# Tuning a minibinder against an antiterminator Q family protein

A lone tryptophan stands among the aliphatic and charged side chains of a mostly helical site on the target, an antiterminator Q family protein from Psychrobacter. A 71-residue minibinder was modelled against this site. Every structure and outcome below was computed, and none was checked by experiment.

Target sequence: MMQITSDDLYEFGEWARDHKDDLEPTSAWVLIERNNVARPTSRGYSMTDEKAAKIDKAVCALTKHSPRLAQVFTAHYVLGASYRDLAHSQKCSRTVVSKQITEASGFVIGAVTMIGNA

Starting binder: MSEENRALLRRIKRLYRERVASSERDAEAFEALDDPEEMAAFLAENSSENRGAHILRRLLAELFFNIPASQ

Modelled complex:
């Protein structure tokens, strides 16, 4: 059973940013994957494709539960938007954003536990 | 909607049609949507196993929150 933390969610964001060109076959990242070589992780994360796929599946489940929470999750962890940025965009308080991030994060962490290789 | 956001929306629809959609029906259904939250829900229901879906989710979040493209 896989257990993850909020630190893993930030690492997922770094993984997602590194794979931003997966749909465009000319990216250098696509060529690295085709050579079956482990990604360099010297920048402080060790996210594997397998772990990222489970988190991504949990984000899909979050999207079905609440598309808004999934959008906030992605903007924060993948795009790096601050609580302030998200509050400005949604025309709400940072407290509302904090609650959104807590709920979204808890959902994903719980969903990964349920999705794990049981 | 700004011209930058219209271009991003067209890019999202093109990428879905070309790289993600499993049928012409799915491509047409996705292209009929204009609301990023509905588009994200559609992806979750119809393309959850596609390895590139996270890219479309990222682009949809950029569109929804008006975050300038930084790639």
């Amino acid at each position: 059973m896989m257990q993850i933390t909020s630190d893993d969610l930030y690492e997922f964001g770094e993984w997602a940013r590194d794979h931003k060109d997966d749909l465009e076959p000319t990216s250098a990242w696509v060529l690295i994957e085709r050579n079956n070589v482990a990604r360099p992780t010297s920048r402080g994360y060790s996210m594997t494709d397998e772990k990222a796929a489970k988190i991504d599946k949990a984000v899909c489940a979050l999207t079905k539960h609440s598309p808004r929470l999934a959008q906030v999750f992605t903007a924060h962890y993948v795009l790096g938007a601050s609580y302030r940025d998200l509050a400005h965009s949604q025309k709400c308080s940072r407290t509302v954003v904090s609650k959104q991030i807590t709920e979204a994060s808890g959902f994903v962490i719980g969903a990964v536990t349920m999705i794990g290789n049981a | 909607m700004s011209e930058e956001n219209r271009a991003l929306l067209r890019r999202i629809k093109r990428l879905y049609r070309e790289r993600v959609a499993s049928s012409e029906r799915d491509a047409e259904a996705f292209e009929a949507l204009d609301d990023p939250e509905e588009m994200a829900a559609f992806l979750a229901e119809n393309s959850s196993e596609n390895r590139g879906a996270h890219i479309l989710r990222r682009l949809l979040a950029e569109l929804f929150f008006n975050i300038p493209a930084s790639q």

The binder's fourth helix supplied most of the starting interface, assisted by helices 1 and 3. Each trial mutated the baseline, meaning the best design so far, and was compared with it.

## Trial 1: Glu49Phe, Arg57Glu, Phe65His

Binder loop residue Glu49 grazed target Lys57. On helix 4, Arg57 formed a salt bridge with target Asp56, and Phe65 lay against a patch including target Val72, Ala75 and Leu86.

Predicted binding was sharply reduced, and the variant could not be placed reliably. Charge repulsion at target Asp56 and a more polar ring on the hydrophobic patch were both plausible causes.

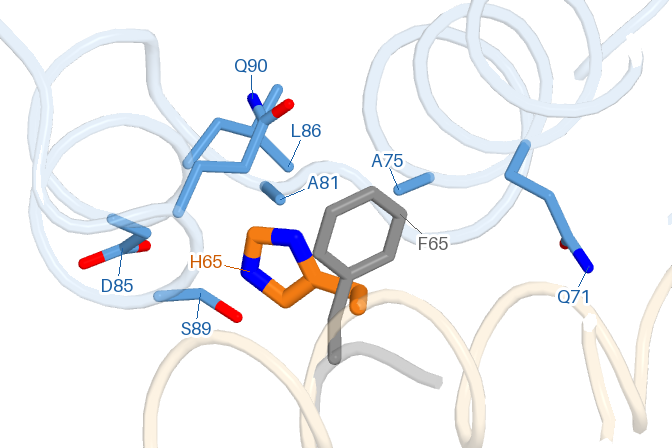
Phe65His on the baseline pose near target Ala75, Leu86 and Ser89, with the old side chain gray, the new one orange and target residues blue. Each close-up shows one of several predicted models, with close polar atoms joined by dashes; some don't hold up in repeat predictions, and the text doesn't count them.

## Trial 2: Glu45Asp, Glu49Met, Leu60Ile

Binder Glu45 (helix 3), Glu49 (loop) and Leu60 (helix 4) only brushed target Lys64, Lys57 and Gln71, respectively.

The result was a large predicted loss, with no dependable binding mode. Such light contacts did not explain it.

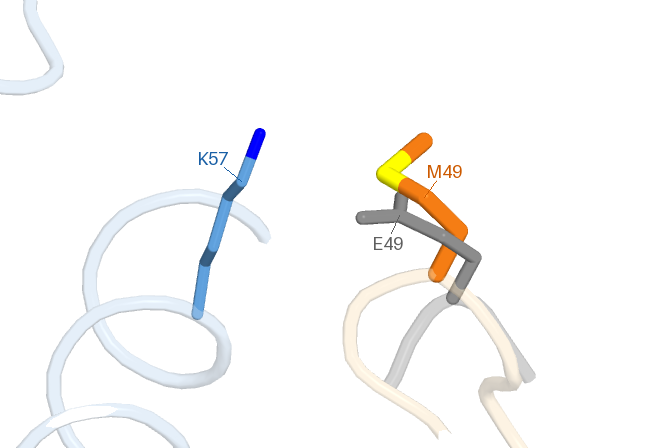
Glu49Met overlaid on the baseline pose beside target Lys57.

## Trial 3: Phe64Trp

Phe64, on binder helix 4, rested against target Arg68 and Gln71.

Enlarging the ring was predicted to weaken binding, and the binder's placement became uncertain. The indole may have been hard to accommodate in this baseline.

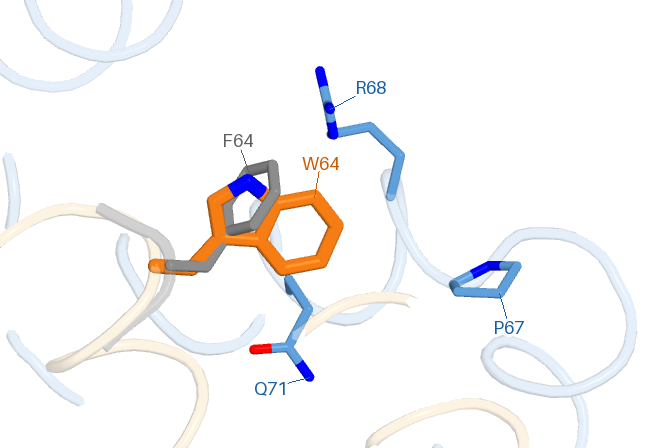
Phe64Trp with target Pro67, Arg68 and Gln71.

## Trial 4: Arg58Glu

Binder Arg58, also on helix 4, leaned on target Val78 and Leu79.

The charge reversal was expected to reduce affinity greatly, and no convincing complex emerged. Arginine's long stem can cover hydrophobic surface, so shorter glutamate perhaps gave up packing that nothing else in this design replaced.

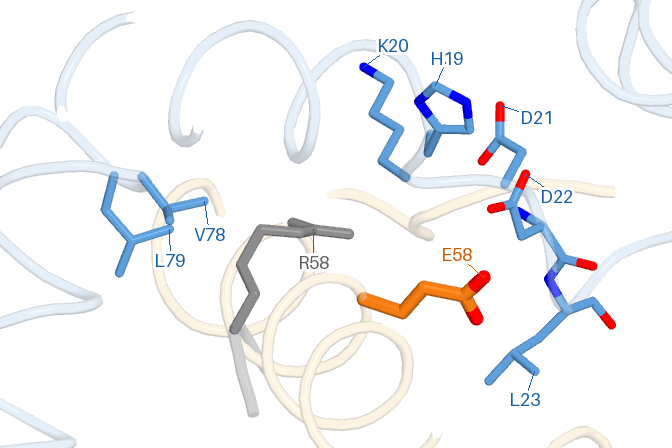
Arg58Glu on the baseline pose near target Asp22, Val78 and Leu79.

## Trial 5: Leu59Arg

Binder Leu59, on helix 4, had no consistent contact with the target.

Predicted binding fell steeply, leaving the docking unresolved. The contacts offered no explanation, although the leucine may have supported the binder's own fold.

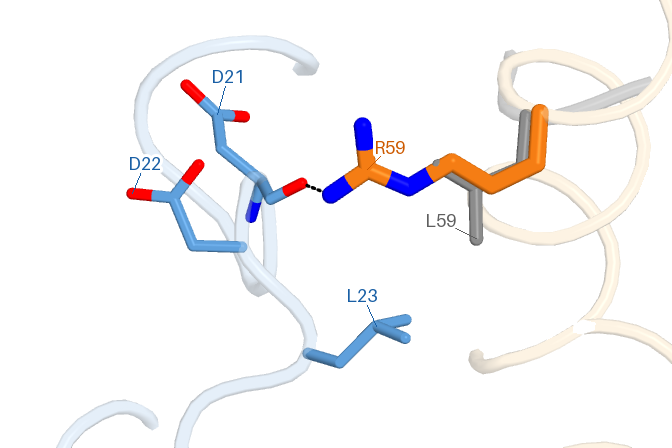
Leu59Arg with target Asp21, Asp22 and Leu23.

## Trial 6: Phe65Ser

From binder helix 4, Phe65 spanned target Gln71, Val72, Ala75, Leu86, Ser89 and Gln90.

Serine brought a large predicted loss and no reliable pose. A small polar side chain presumably could not cover the surface that the ring had buried.

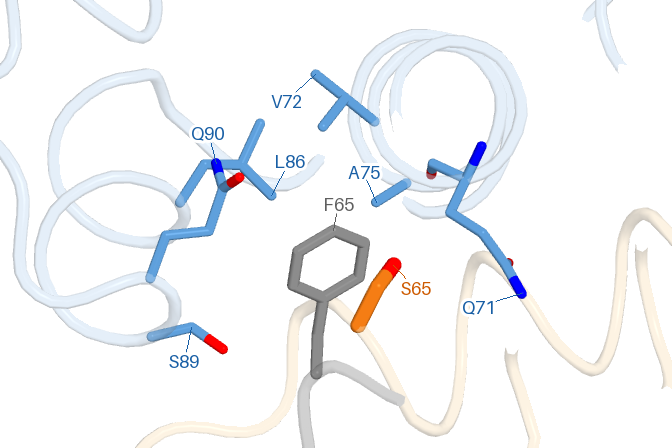
Phe65Ser on the baseline pose among target Val72, Ala75, Leu86 and Gln90.

## Trial 7: Ala61Gly

Binder Ala61, on helix 4, sat against target Thr74.

Removing its methyl group was predicted to weaken binding severely, and the complex became ill-defined. Glycine probably cost both packing and helix stability, since its flexible backbone favors unwinding.

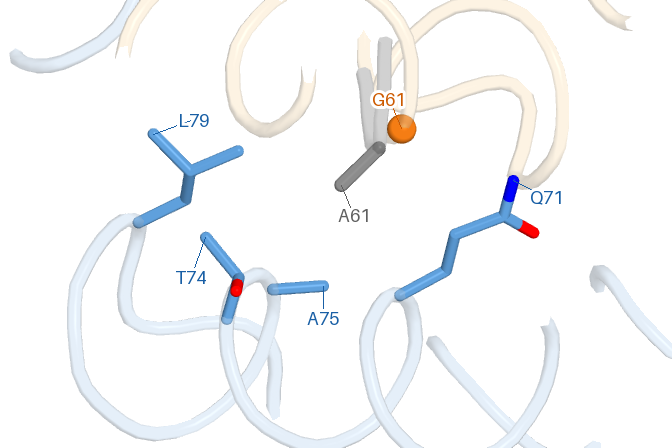
Ala61Gly with target Gln71, Thr74 and Ala75.

## Trial 8: Glu45Asp

Binder Glu45, on helix 3, made only glancing contact with target Lys64.

Predicted binding was essentially unchanged, and the mutation was not kept. Aspartate preserved the charge and the marginal contact, suggesting that trial 2's loss involved Glu49Met or Leu60Ile.

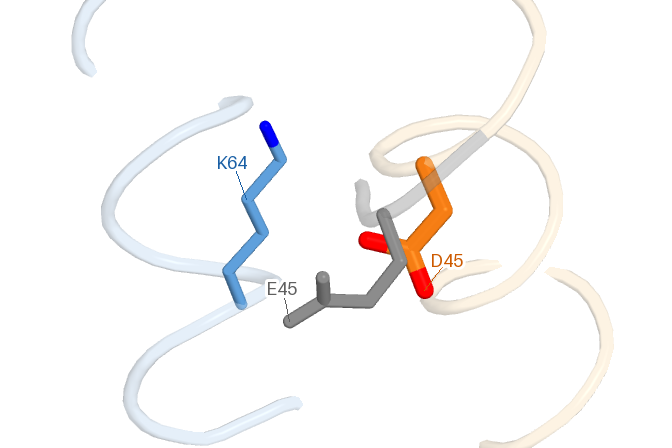
Glu45Asp beside target Lys64.

## Trial 9: Leu15Lys, Ala44Glu, Arg58Asp

Binder Leu15 (helix 1) touched target Leu23, Ala44 (helix 3) met target Thr63 and Lys64, and Arg58 (helix 4) covered target Val78 and Leu79.

Together the mutations caused a large predicted loss, without a trustworthy pose. Each put a new charge at a packing contact, so any could have contributed.

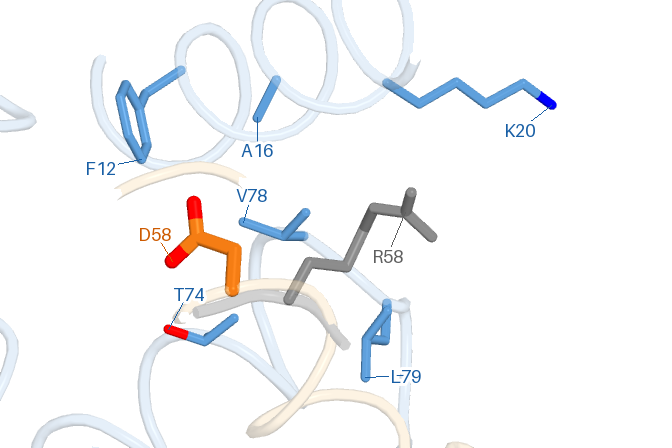
Arg58Asp on the baseline pose near target Thr74, Val78 and Leu79.

## Trial 10: Gly52Ala

Gly52, on binder helix 4, lay just within reach of target Leu23.

Alanine was expected to reduce affinity. It still only skimmed that leucine, but the binder shifted: its His54 gained a hydrogen bond to target Asp56, while its Arg57 left target Val59. The added methyl may have forced a less favorable seating.

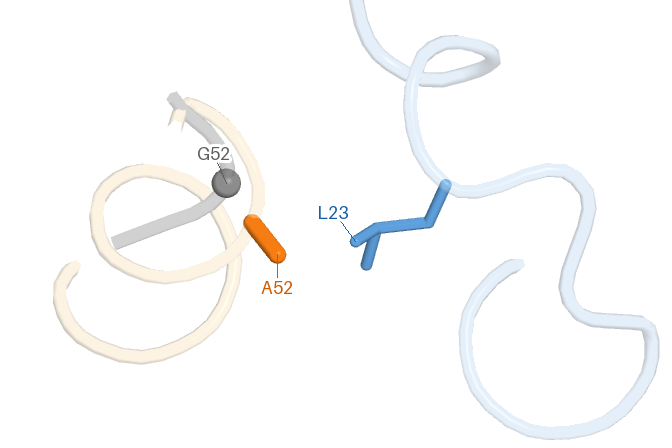
Gly52Ala beside target Leu23.

## Trial 11: Ala41Arg

Binder Ala41, on helix 3, scarcely reached target Thr63 and Pro67.

Predicted binding was improved, and Ala41Arg entered the baseline, which until then had been the starting design. The arginine lay against target Pro67 and hydrogen-bonded to the backbone of target Lys64. Its length apparently bridged a gap that alanine could not.

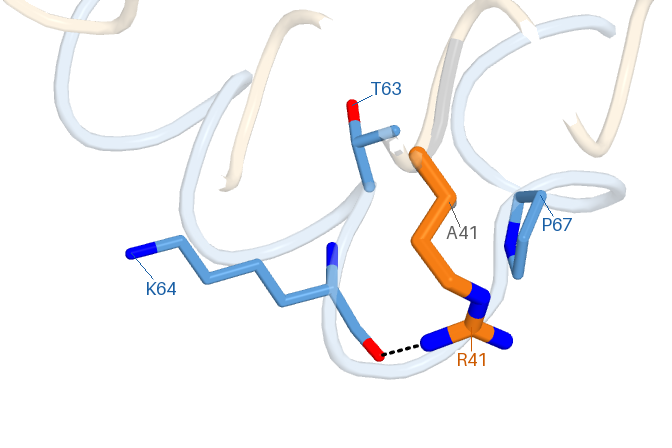
Ala41Arg with target Thr63, Lys64 and Pro67.

## Trial 12: Leu56Lys

Binder Leu56, on helix 4, nestled against target Leu23.

Lysine was predicted to weaken binding greatly, and no settled pose was found. Burying a charge against leucine likely meant shedding water without a compensating partner.

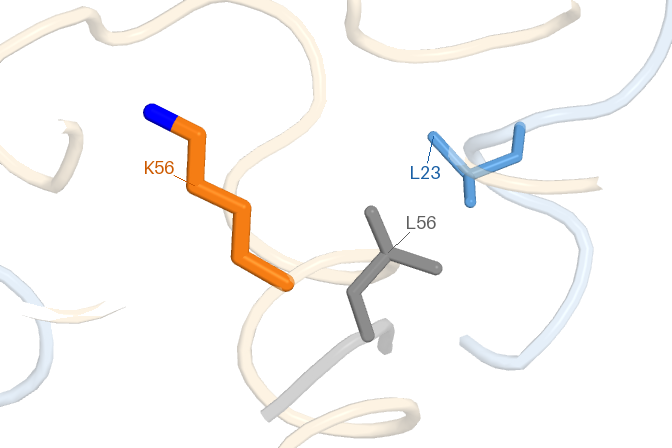
Leu56Lys on the baseline pose beside target Leu23.

## Trial 13: Leu15Glu, Arg51Asn, Leu60Arg

In this baseline, binder Leu15 (helix 1) grazed target Leu23, while Arg51 and Leu60 (helix 4) grazed target Asp22 and Gln71, respectively.

A large predicted loss followed, with the docking uncertain. These faint contacts explained little, though replacing two leucines with charged residues might have disturbed packing between the binder's helices.

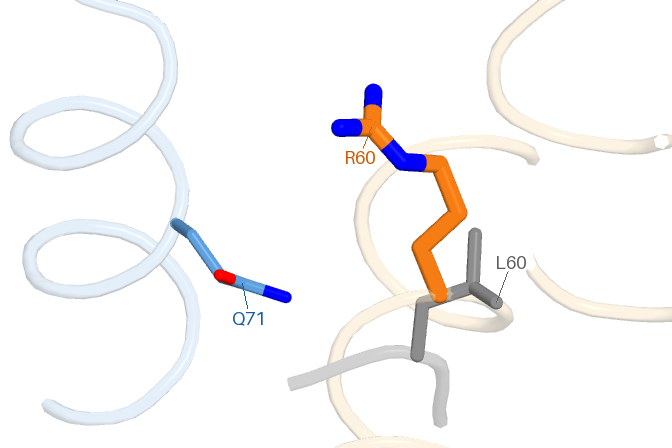
Leu60Arg beside target Gln71.

## Trial 14: Glu37Pro, Ala44Ser, Arg58Lys

On binder helix 3, Glu37 formed a salt bridge with target Arg68, and Ala44 fitted against target Cys60, Thr63 and Lys64. On helix 4, Arg58 still covered target Val78 and Leu79.

Predicted binding was much reduced, with no credible arrangement of the pair. Proline cannot form that salt bridge and can distort a helix, but its effect was not isolated.

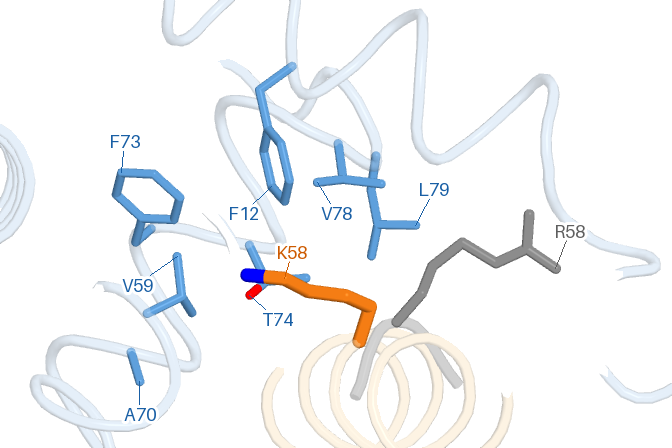
Arg58Lys on the baseline pose near target Thr74, Val78 and Leu79.

## Trial 15: Pro68Leu

Binder Pro68, at the far end of helix 4, made no lasting target contact.

Leucine produced a large predicted gain and was carried forward. It settled against target Ser89 and Gln90, and binder Ala61 reached target Gln71. Meanwhile, binder Arg19 lost its hydrogen bond to the backbone of target Leu23, and binder Ile55 and Glu62 left target Lys20 and Leu79, respectively. The new packing, perhaps with a more regular helix end, seemed to outweigh those losses.

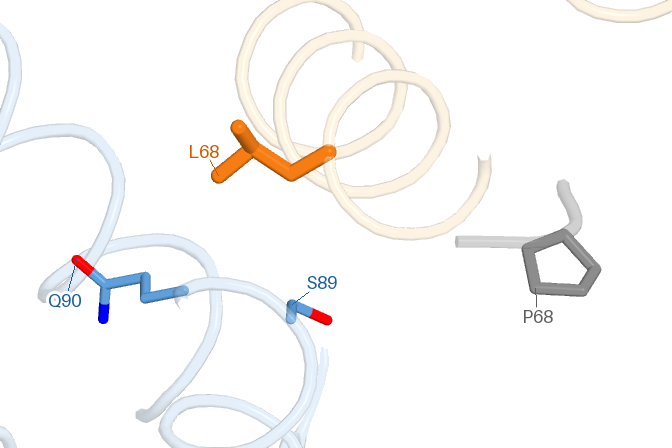
Pro68Leu with target Ser89 and Gln90, the old binder overlaid on the new pose.

## Trial 16: Arg19Glu

Binder Arg19, on helix 1, lay along target Leu23 and Thr26.

The mutation was expected to reduce affinity. Glutamate kept only a faint contact with target Thr26, probably because it lacked arginine's reach.

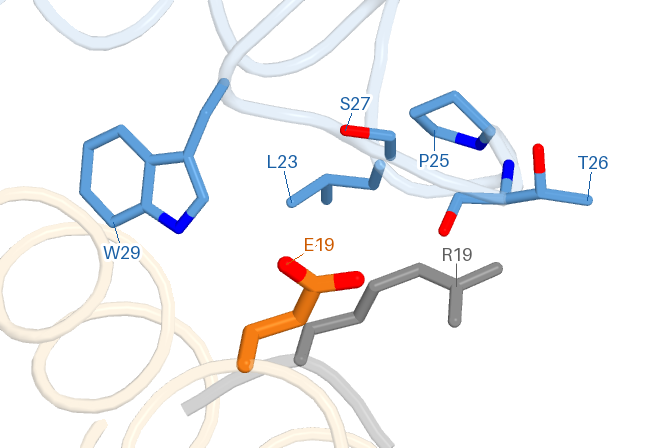
Arg19Glu with target Leu23, Pro25 and Thr26.

## Trial 17: Pro36Lys, Leu60Trp, Phe65Tyr

The backbone of binder Pro36 (helix 3) hydrogen-bonded to target Gln71, which binder Leu60 (helix 4) brushed. Binder Phe65 occupied its patch around target Ala75 and Leu86.

The combination gave a large predicted loss and could not be docked with confidence. Crowding near target Gln71 or burial of the tyrosine hydroxyl might have been responsible.

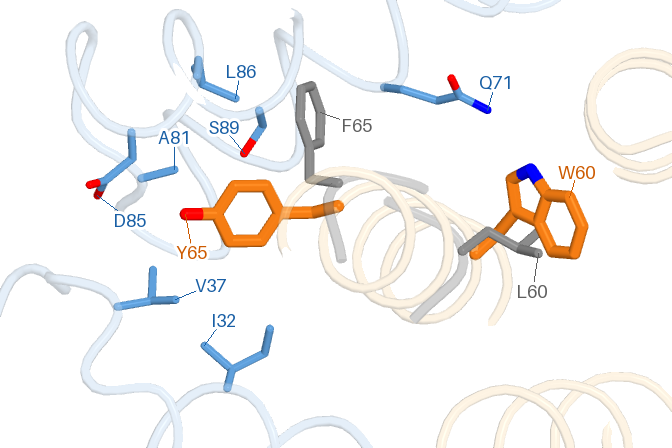
Phe65Tyr and Leu60Trp with target Gln71, Asp85, Leu86 and Ser89.

## Trial 18: His54Arg, Arg58Glu, Phe64Trp

All three sites lay on binder helix 4. His54 touched target Trp15, the site's tryptophan. Arg58 hydrogen-bonded to the backbone of target Ala16 and met target Lys20, Val78 and Leu79, while Phe64 rested on target Arg68 and Gln71.

The trio was predicted to strengthen binding and was kept. Binder Arg54 contacted target Trp15, Ala16 and Asp56, hydrogen-bonded to the target backbone at Ala16 and His19, and formed a salt bridge with target Asp22. Binder Glu58 lay against target Thr74 and Val78. Binder Trp64 retained the old ring's contacts and added target Val72, Leu86 and Gln90, as binder Phe65 traded target Gln71, Val72 and Ala75 for Asp85.

Arg58Glu and Phe64Trp had each been a predicted loss alone in the starting design. Possibly Arg54 took over the former arginine's role, and the updated baseline made room for the indole, but no single mutation could be credited.

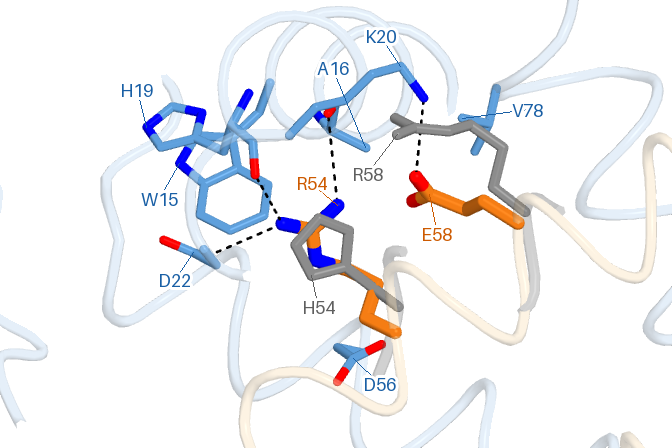
Arg58Glu and His54Arg with target Trp15, Ala16, His19, Asp22 and Val78.

## The final design and what the target favored

The best design carried Ala41Arg, His54Arg, Arg58Glu, Phe64Trp and Pro68Leu. It showed a large predicted gain over the start, with a confidently modelled interface.

Final binder: MSEENRALLRRIKRLYRERVASSERDAEAFEALDDPEEMARFLAENSSENRGARILRELLAELWFNILASQ

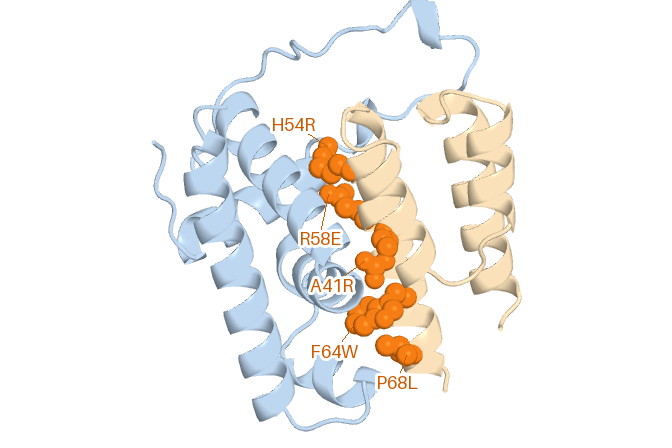
The final complex, with the target pale blue, the binder pale orange and side chains that differ from the start as orange spheres.

The predictions favored nonpolar packing along binder helix 4: leucine at 56 against target Leu23, alanine at 61 against target Thr74, and phenylalanine at 65 with leucine at 68 near target Ser89. On helix 3, they favored a long hydrogen-bond donor at 41, where arginine reached the target backbone. Salt bridges from binder Glu37 to target Arg68 and binder Arg57 to target Asp56 persisted, though neither was tested alone. Binder Arg54, Glu58 and Trp64 were supported only as a set.

The predictions disfavored shrinking binder residues 61 or 65, putting positive charge at 56 or 59, enlarging Gly52, and replacing Arg19 with glutamate. At binder positions 58 and 64, the preferred side chain depended on the rest of the design.